Editing a minibinder against ErpA

An isoleucine in a loop, next to a leucine and just past two acidic residues, marks the site on ErpA, a bacterial iron-sulfur cluster insertion protein. The binder is a helical minibinder of 82 residues. Every gain, loss or lack of change described here is estimated by computation, as is every structure, and none is measured.

Target sequence: MQLPPIVTPRAYERLSEIGAAEDGKALRVAVEGGGCSGFQYEIKLDEPAGDDLVLEESGEKVVVDPVSLPFLAGATIDFSDELIGARFTIDNPNASSSCGCGTSFSM

Starting binder: SEEEELKELEYYVKELVKEAKKAGFSEEDAEIMKRVLYYLHEQGHPELMSPKETYERILKEMKKDPKKVMKAFRKAFKKMEQ

Backbone model:
């Protein structure tokens, strides 16, 4: 059984601040093979696809493709409000380690 | 274009260094700021925000609270080295 990712209120608020929905875009979170720990996250603005899992709040959307979804079960998608280097972040309970670059993980 | 983006970055680097010097920070601190800003440029737009909006937000905070901003740059610099 796959739990959907959790998207924090701050992450949705950030999407609104950047006008994602107004531009017809959603936050796409994907897992790709590769990276220093065997997998890496891809985070980008993208148009929803027909087979995406769609998470929505207040008109803003986060989308996850079916292949990526098992890797992100129960993960928390947030936005870090660092003054320098602010970014969307993923806290993934399925990850056993991550590399120092912060965008890669292993299971 | 890449050239226009680099010219924009150089403008904001100059403005931020100017403000840092007004606040009494060293040349070493200014170099840290430069290296972090060029690093963020190379990473693309991690905030999913235009570079100009990012730089303007940082400059605004630098004018308001330069110690807070410099502390944040030093923190970011340490993360770059990991």
């Amino acid at each position: 059984m796959q739990l959907p990712p959790i998207v924090t209120p701050r992450a949705y608020e950030r999407l609104s601040e950047i006008g994602a929905a107004e531009d017809g875009k959603a936050l796409r979170v994907a897992v790709e093979g590769g990276g220093c720990s065997g997998f890496q996250y891809e985070i980008k603005l993208d148009e929803p696809a027909g087979d995406d899992l769609v998470l929505e709040e207040s008109g803003e959307k986060v989308v996850v493709d079916p292949v990526s979804l098992p890797f992100l079960a129960g993960a928390t998608i947030d936005f870090s409000d660092e003054l320098i280097g602010a970014r969307f972040t993923i806290d993934n309970p399925n990850a056993s380690s991550s590399c120092g670059c912060g965008t890669s993980f292993s299971m | 274009s890449e050239e226009e983006e680099l010219k924009e970055l150089e403008y904001y680097v100059k403005e931020l260094v100017k403000e840092a010097k007004k606040a009494g920070f060293s040349e070493e601190d200014a170099e840290i700021m430069k290296r972090v800003l060029y690093y963020l440029h190379e990473q693309g737009h991690p905030e999913l925000m235009s570079p100009k909006e990012t730089y303007e937000r940082i400059l605004k905070e630098m004018k308001k609270d330069p110690k807070k901003v410099m502390k944040a740059f030093r923190k970011a610099f340490k993360k770059m080295e990991q």

That isoleucine is target I84. At the start, binder I58, A72, F73 and A76 gather around it, while binder E61, V69 and A72 touch target L83, whose backbone hydrogen-bonds with binder R57. Binder K75 and K79 form salt bridges with target E82. In the binder's loop, E47 pairs with target R14 and touches target A86, and L48 rests on target L45 and F88. Each step edits the parent, meaning the best design so far.

1. L40R/K79L is predicted to be strongly damaging. In the parent, binder L40 on helix 2 grazes target I84 and G85, and binder K79 on helix 4 pairs with target E82. The variant cannot be placed reliably on the target. A new charge beside a hydrophobic residue and the removal of a salt bridge are both plausible causes. The starting design remains the parent.

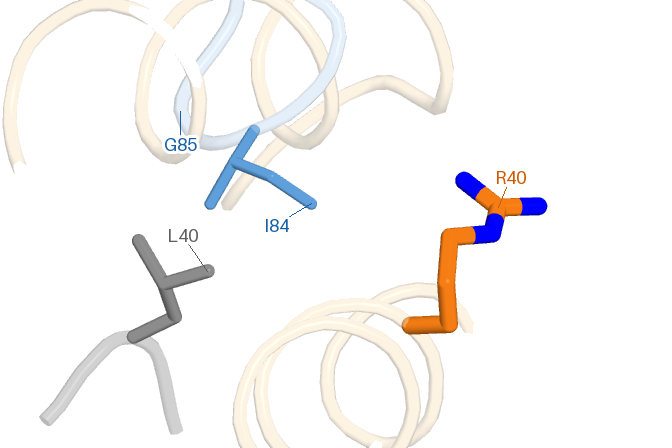
L40R beside target I84 and G85, with the old side chain in gray, the new one in orange and target residues in blue. Here and below, any dashes link polar atoms that lie close in one sampled model; the text counts only contacts that most of the models share.

2. L6E/A72L is predicted to be advantageous. Binder position 6, on helix 1, makes no lasting contact in either form. On helix 4, A72 touches target L83 and I84, whereas L72 touches only L83, and the binder shifts. Binder E47 leaves target R14 and A86 to lie against target L45 and hydrogen-bond to its backbone. The backbone of binder L48 now bonds to R14, and binder R57 loses its bond to L83. The larger side chain may drive this rearrangement, though the edits are not tested separately. Both enter the new parent.

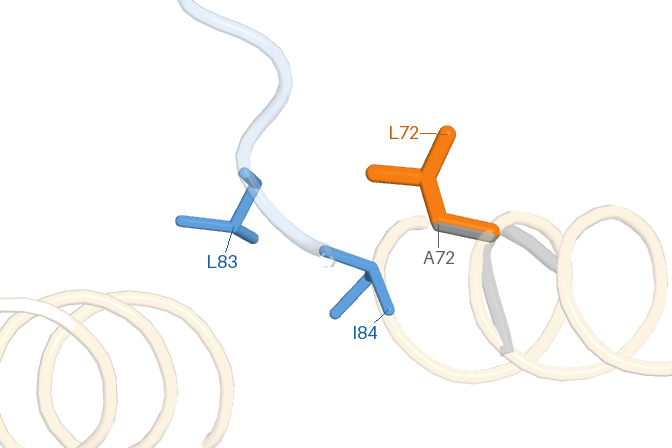
A72L with target L83 and I84, the old binder overlaid on the new pose.

3. The prediction for L48A/R57Q is severely damaging. The parent's L48 nestles among target L27, I43, L45 and F88, and its R57, on helix 3, hydrogen-bonds to the backbone of target D81. No dependable pose emerges for the variant. Alanine probably leaves the hydrophobic patch underfilled, and glutamine may fall short of D81, but their shares of the loss are unknown.

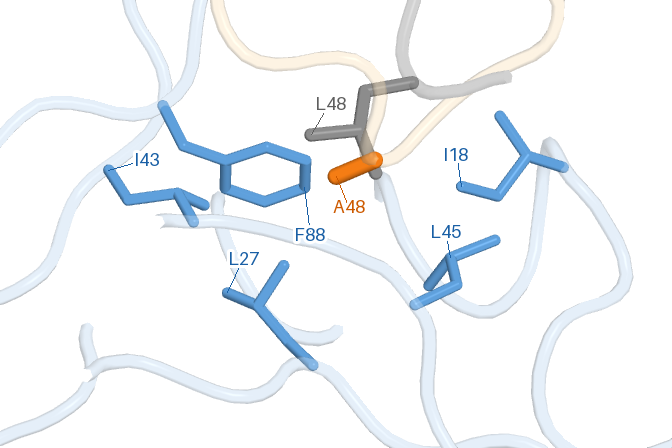
L48A among target I18, L27, I43, L45 and F88.

4. R57M/E61Y, both on helix 3, is predicted to be highly damaging. Methionine cannot supply the side-chain hydrogen bond from binder R57 to target D81, and tyrosine puts a bulky ring where binder E61 lies against target L83. Either could unsettle the fit, but the variant's placement is too uncertain to tell.

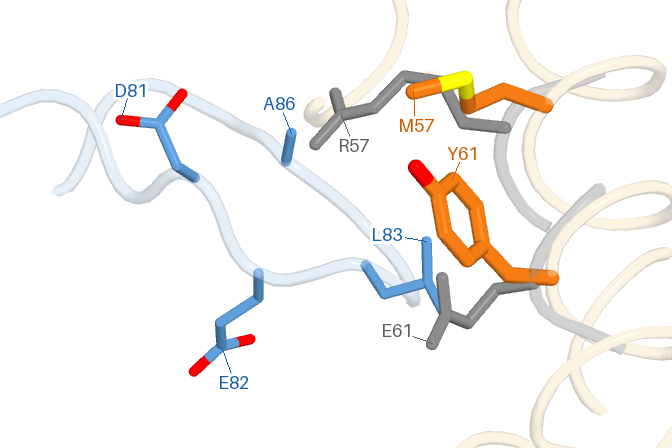
R57M/E61Y overlaid on the parent's pose, near target D81, E82, L83 and A86.

5. A large damaging effect is predicted for V69Y/K79S. On helix 4 of the parent, V69 only brushes target L83, while K79 forms a salt bridge with target E82. The variant has no trustworthy pose. Tyrosine may be too big for the space, and serine cannot keep the charge pair. As in step 1, K79 is lost alongside another edit, so its own importance stays uncertain.

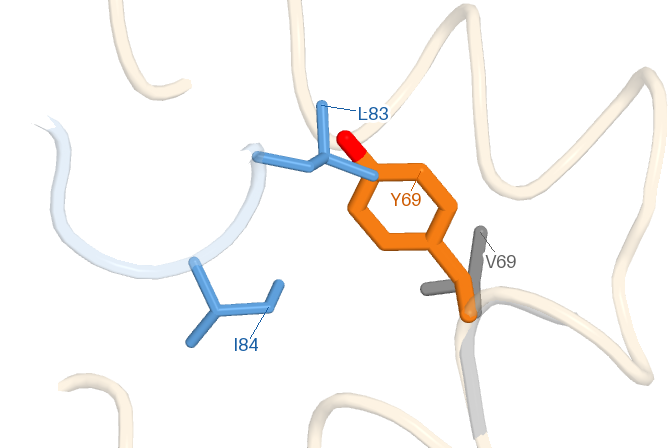
V69Y overlaid on the parent's pose, beside target L83 and I84.

6. T54Q/K78R comes out as advantageous in the prediction. Binder T54 on helix 3 has no regular partner, but Q54 hydrogen-bonds to the backbone of target A86, plausibly because its amide reaches farther than threonine's hydroxyl. Binder position 78 on helix 4 has no stable contact before or after. The new bond is a possible explanation, although neither edit is isolated. Both are carried forward.

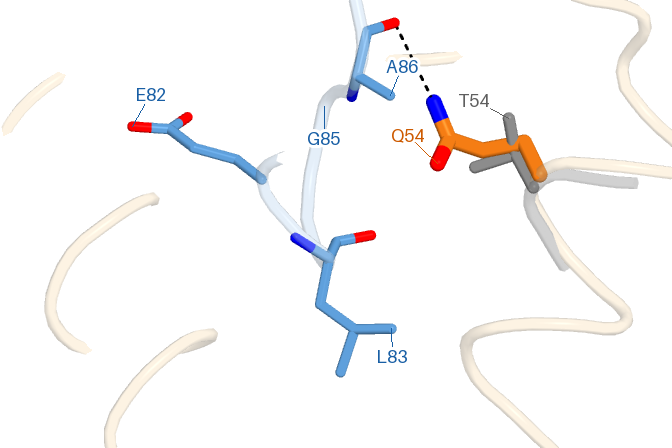
T54Q with target E82, L83, G85 and A86.

7. The loop pair H45N/E47L is predicted to be strongly damaging. In the parent, binder H45 and E47 hydrogen-bond to the backbones of target I43 and L45, respectively. N45 keeps no steady contact, and L47 lies instead on target G85, A86 and R87. Binder L48 trades target L27 and I43 for I18, and binder L40 loses target I84. The loop appears to slide away from the target strand once both polar attachments are gone.

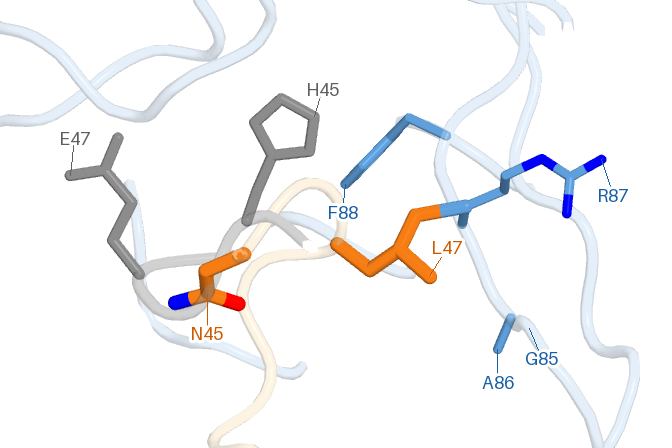
E47L and H45N with target G85, A86, R87 and F88, the old binder overlaid on the new pose.

8. For E47N/F73L, the predicted effect is very damaging. Binder L73 on helix 4 still touches target I84, as the phenylalanine does. Binder N47, however, gives up target L45 and only skims I43, A86, R87 and F88. Binder L48 again loses target L27 and I43, and binder L40 loses I84. Asparagine is shorter than glutamate and uncharged, so it may fail to hold the loop in the same place.

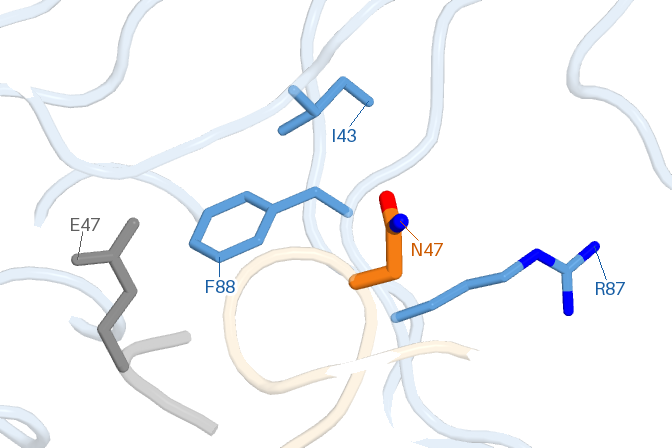
E47N with target I43, R87 and F88, the old binder overlaid on the new pose.

9. K7R/E47N is predicted to be severely damaging. Binder position 7 on helix 1 has no lasting contact either way. Binder N47 loses target L45 and lightly touches F79, A86, R87 and F88. A backbone hydrogen bond appears between binder P46 and target F88, but binder L48 and R57 lose their bonds to target R14 and D81, and binder M49 leaves target A86. The edit shared with step 8 is the likelier cause.

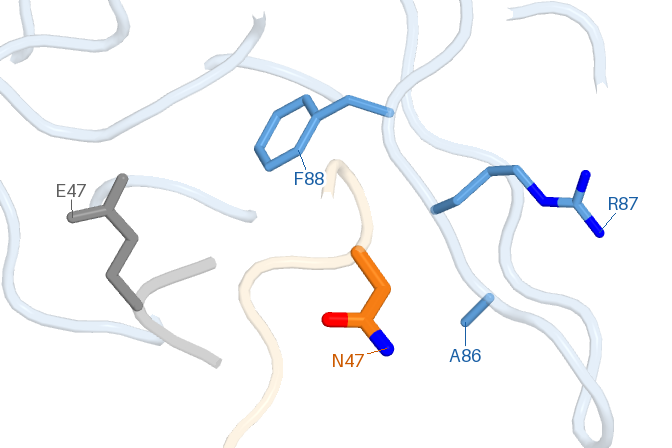
E47N with target A86, R87 and F88, the old binder overlaid on the new pose.

10. E47L/L72A is heavily damaging by prediction. Binder L47 exchanges the hold on target L45 for glancing contact with R14, I18, F79 and F88. Restoring alanine at binder position 72 removes its packing against target L83 and leaves a faint touch on I84. Binder Y39 gains a bond to the backbone of target C101, and binder R57 meets L83. These apparently do not offset the losses, which extend to binder L40 on target I84, L48 on I43 and M49 on A86.

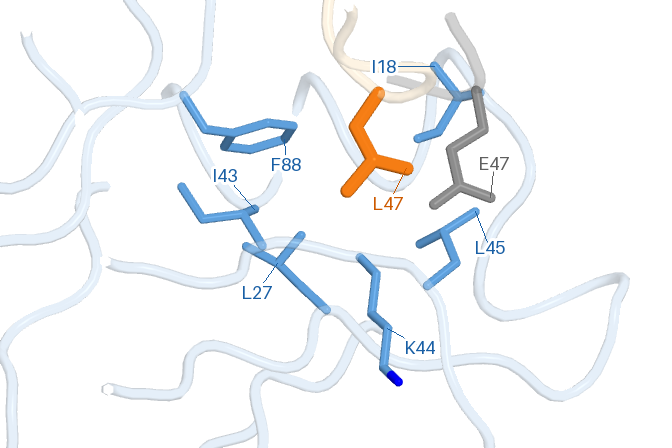
E47L with target I18, L27, I43, K44, L45 and F88, the old binder overlaid on the new pose.

11. Y38E/Y55G is predicted to be advantageous. Neither binder position, on helices 2 and 3 respectively, contacts the target consistently before or after. Elsewhere, binder L48, M49 and A76 lose their packing against target I43, A86 and I84, in that order. The contacts do not explain the gain. This variant becomes the parent.

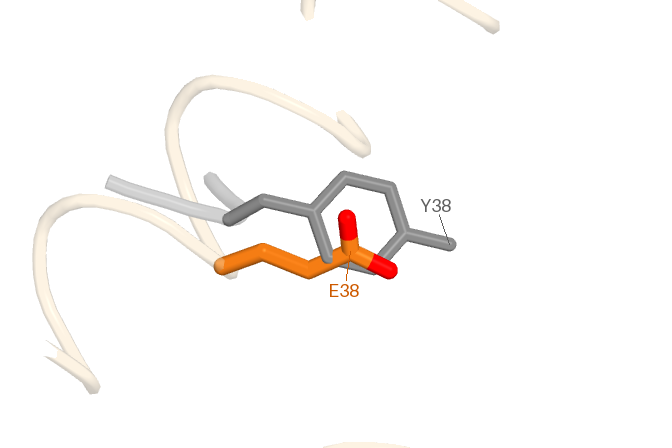
Y38E, with no target residue near enough to be drawn.

12. The prediction finds E47W/E53K strongly damaging. Binder W47 merely brushes target A86, in place of glutamate's hold on target L45. On helix 3, the parent's E53 forms a salt bridge with target R14, whereas K53 has no partner, as might be expected between like charges. Binder H45 also loses its bond to target I43, and binder L48 comes off target L27 and L45. Either edit could account for the decline.

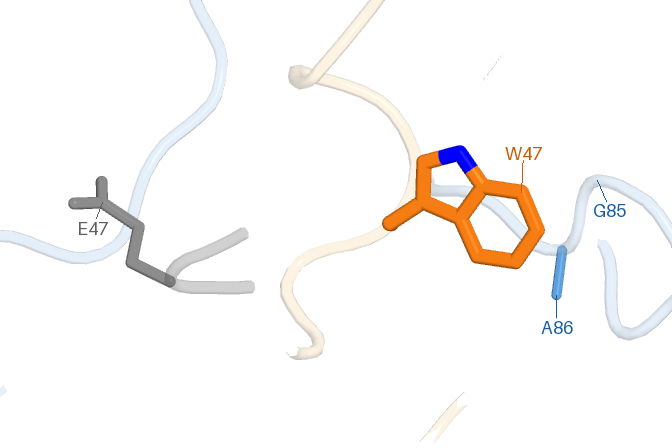
E47W with target G85 and A86, the old binder overlaid on the new pose.

13. Y39R/E61V is predicted to be tolerated, with about no change. Binder Y39 on helix 2 only grazes target C101, and R39 makes no persistent contact. Binder V61 lies against target L83 just as E61 does, which suggests that this contact relies on the side chain's carbon atoms more than its charge. The parent is kept.

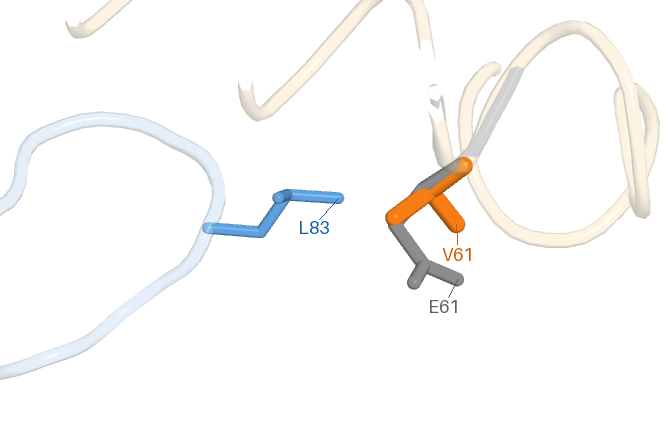
E61V beside target L83.

14. With E10K/E47N, the predicted result is highly damaging. Binder position 10 on helix 1 has no steady contact in either form. Binder N47 does find a backbone hydrogen bond, but to target A86 instead of L45, and it rests on target R87. Binder L48 loses target L27, and binder R57 loses its bond to target D81. A bond to a different stretch of the target seems a poor substitute for the parent's arrangement.

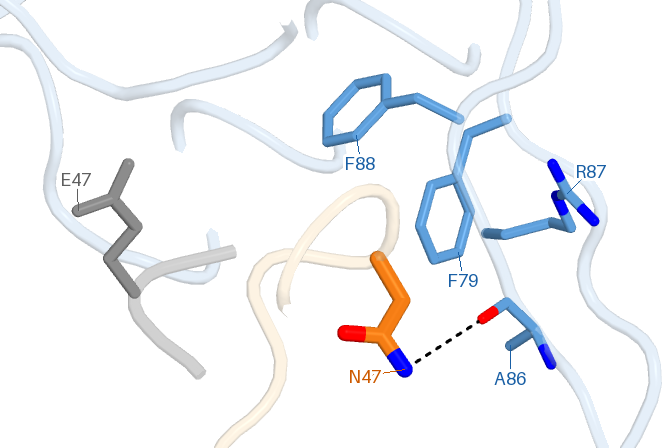
E47N with target F79, A86, R87 and F88, the old binder overlaid on the new pose.

15. H45N/L48I is tolerated in the prediction, roughly level with the parent. Binder N45 loses the bond to target I43 and just brushes I43 and K44. Binder I48 keeps the backbone bond to target R14 and the packing on F88, though it no longer packs against L27 or L45. Binder E47 also loses its bond to target L45, so that bond alone cannot explain why replacing E47 goes so badly. The result also points toward E47L as the greater problem in step 7. The parent stays.

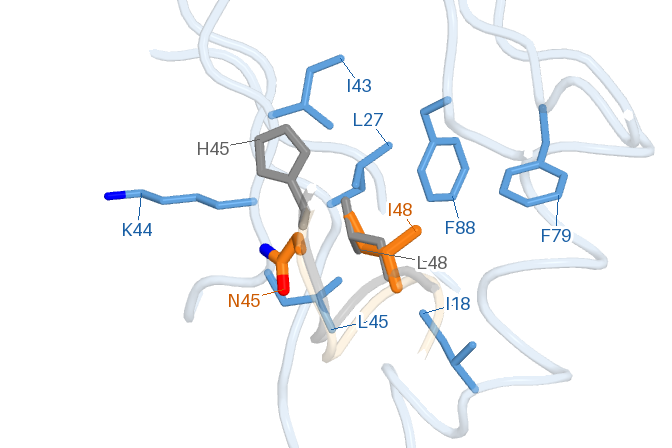
L48I and H45N with target I18, L27, I43, K44, L45, F79 and F88.

16. M49E/V69Q is predicted to be severely damaging. The parent's loop residue M49 lies against target F79, and its V69 lightly touches target L83. The variant cannot be positioned with confidence. Both edits put polar groups next to hydrophobic target side chains, where shedding water would likely be costly, and neither is kept.

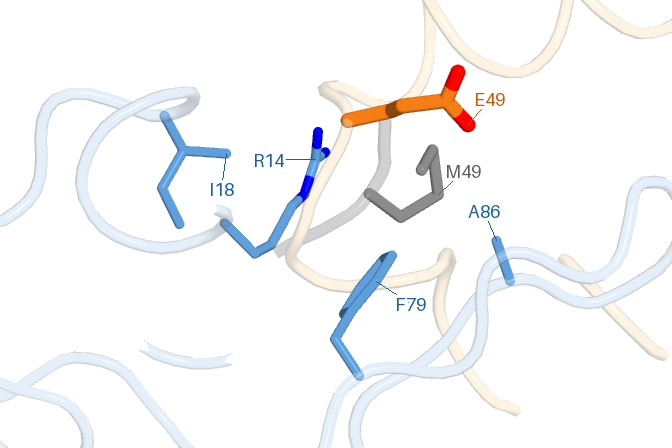
M49E overlaid on the parent's pose, near target R14, I18, F79 and A86.

The best design is the parent from step 11, which carries L6E/Y38E/T54Q/Y55G/A72L/K78R. Together these edits are predicted to be strongly advantageous over the start, and the interface is modelled with confidence.

Final binder: SEEEEEKELEYYVKELVKEAKKAGFSEEDAEIMKRVLEYLHEQGHPELMSPKEQGERILKEMKKDPKKVMKLFRKAFRKMEQ

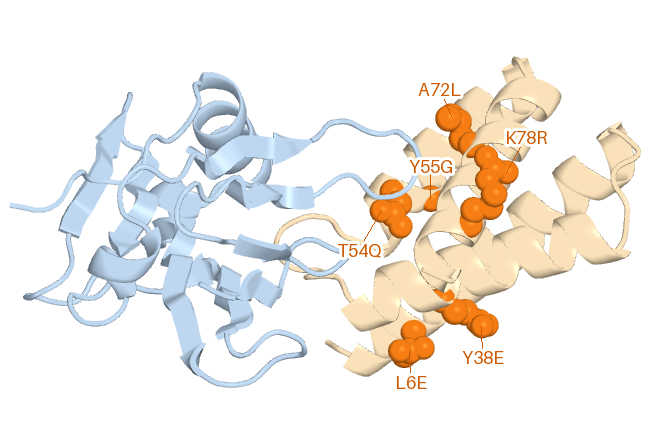
The whole final complex, with the target in pale blue, the binder in pale orange and side chains that differ from the start as orange spheres.

The predictions favor a binder that covers two hydrophobic areas of ErpA. Target L83 and I84 are enclosed by binder L40, I58, E61, L72 and F73, mostly nonpolar side chains, and valine also serves at 61. Target L27, L45, F79 and F88 receive the binder's loop, where the favored residues are glutamate at 47, leucine or isoleucine at 48 and methionine at 49. Around these areas, binder E53 and the backbone of L48 engage target R14, and binder R57 reaches the backbone of target D81. The bond from binder H45 to target I43 appears dispensable.

The clearest thing to avoid is replacing binder E47: every variant with leucine, asparagine or tryptophan there is predicted to be far worse, whatever the accompanying edit. The predictions also disfavor binders with alanine at 48, a charge at 40 or 49, lysine at 53, tyrosine at 61, tyrosine or glutamine at 69, or a replacement for R57 or K79, although each of those cautions rests on paired edits whose effects are not separated.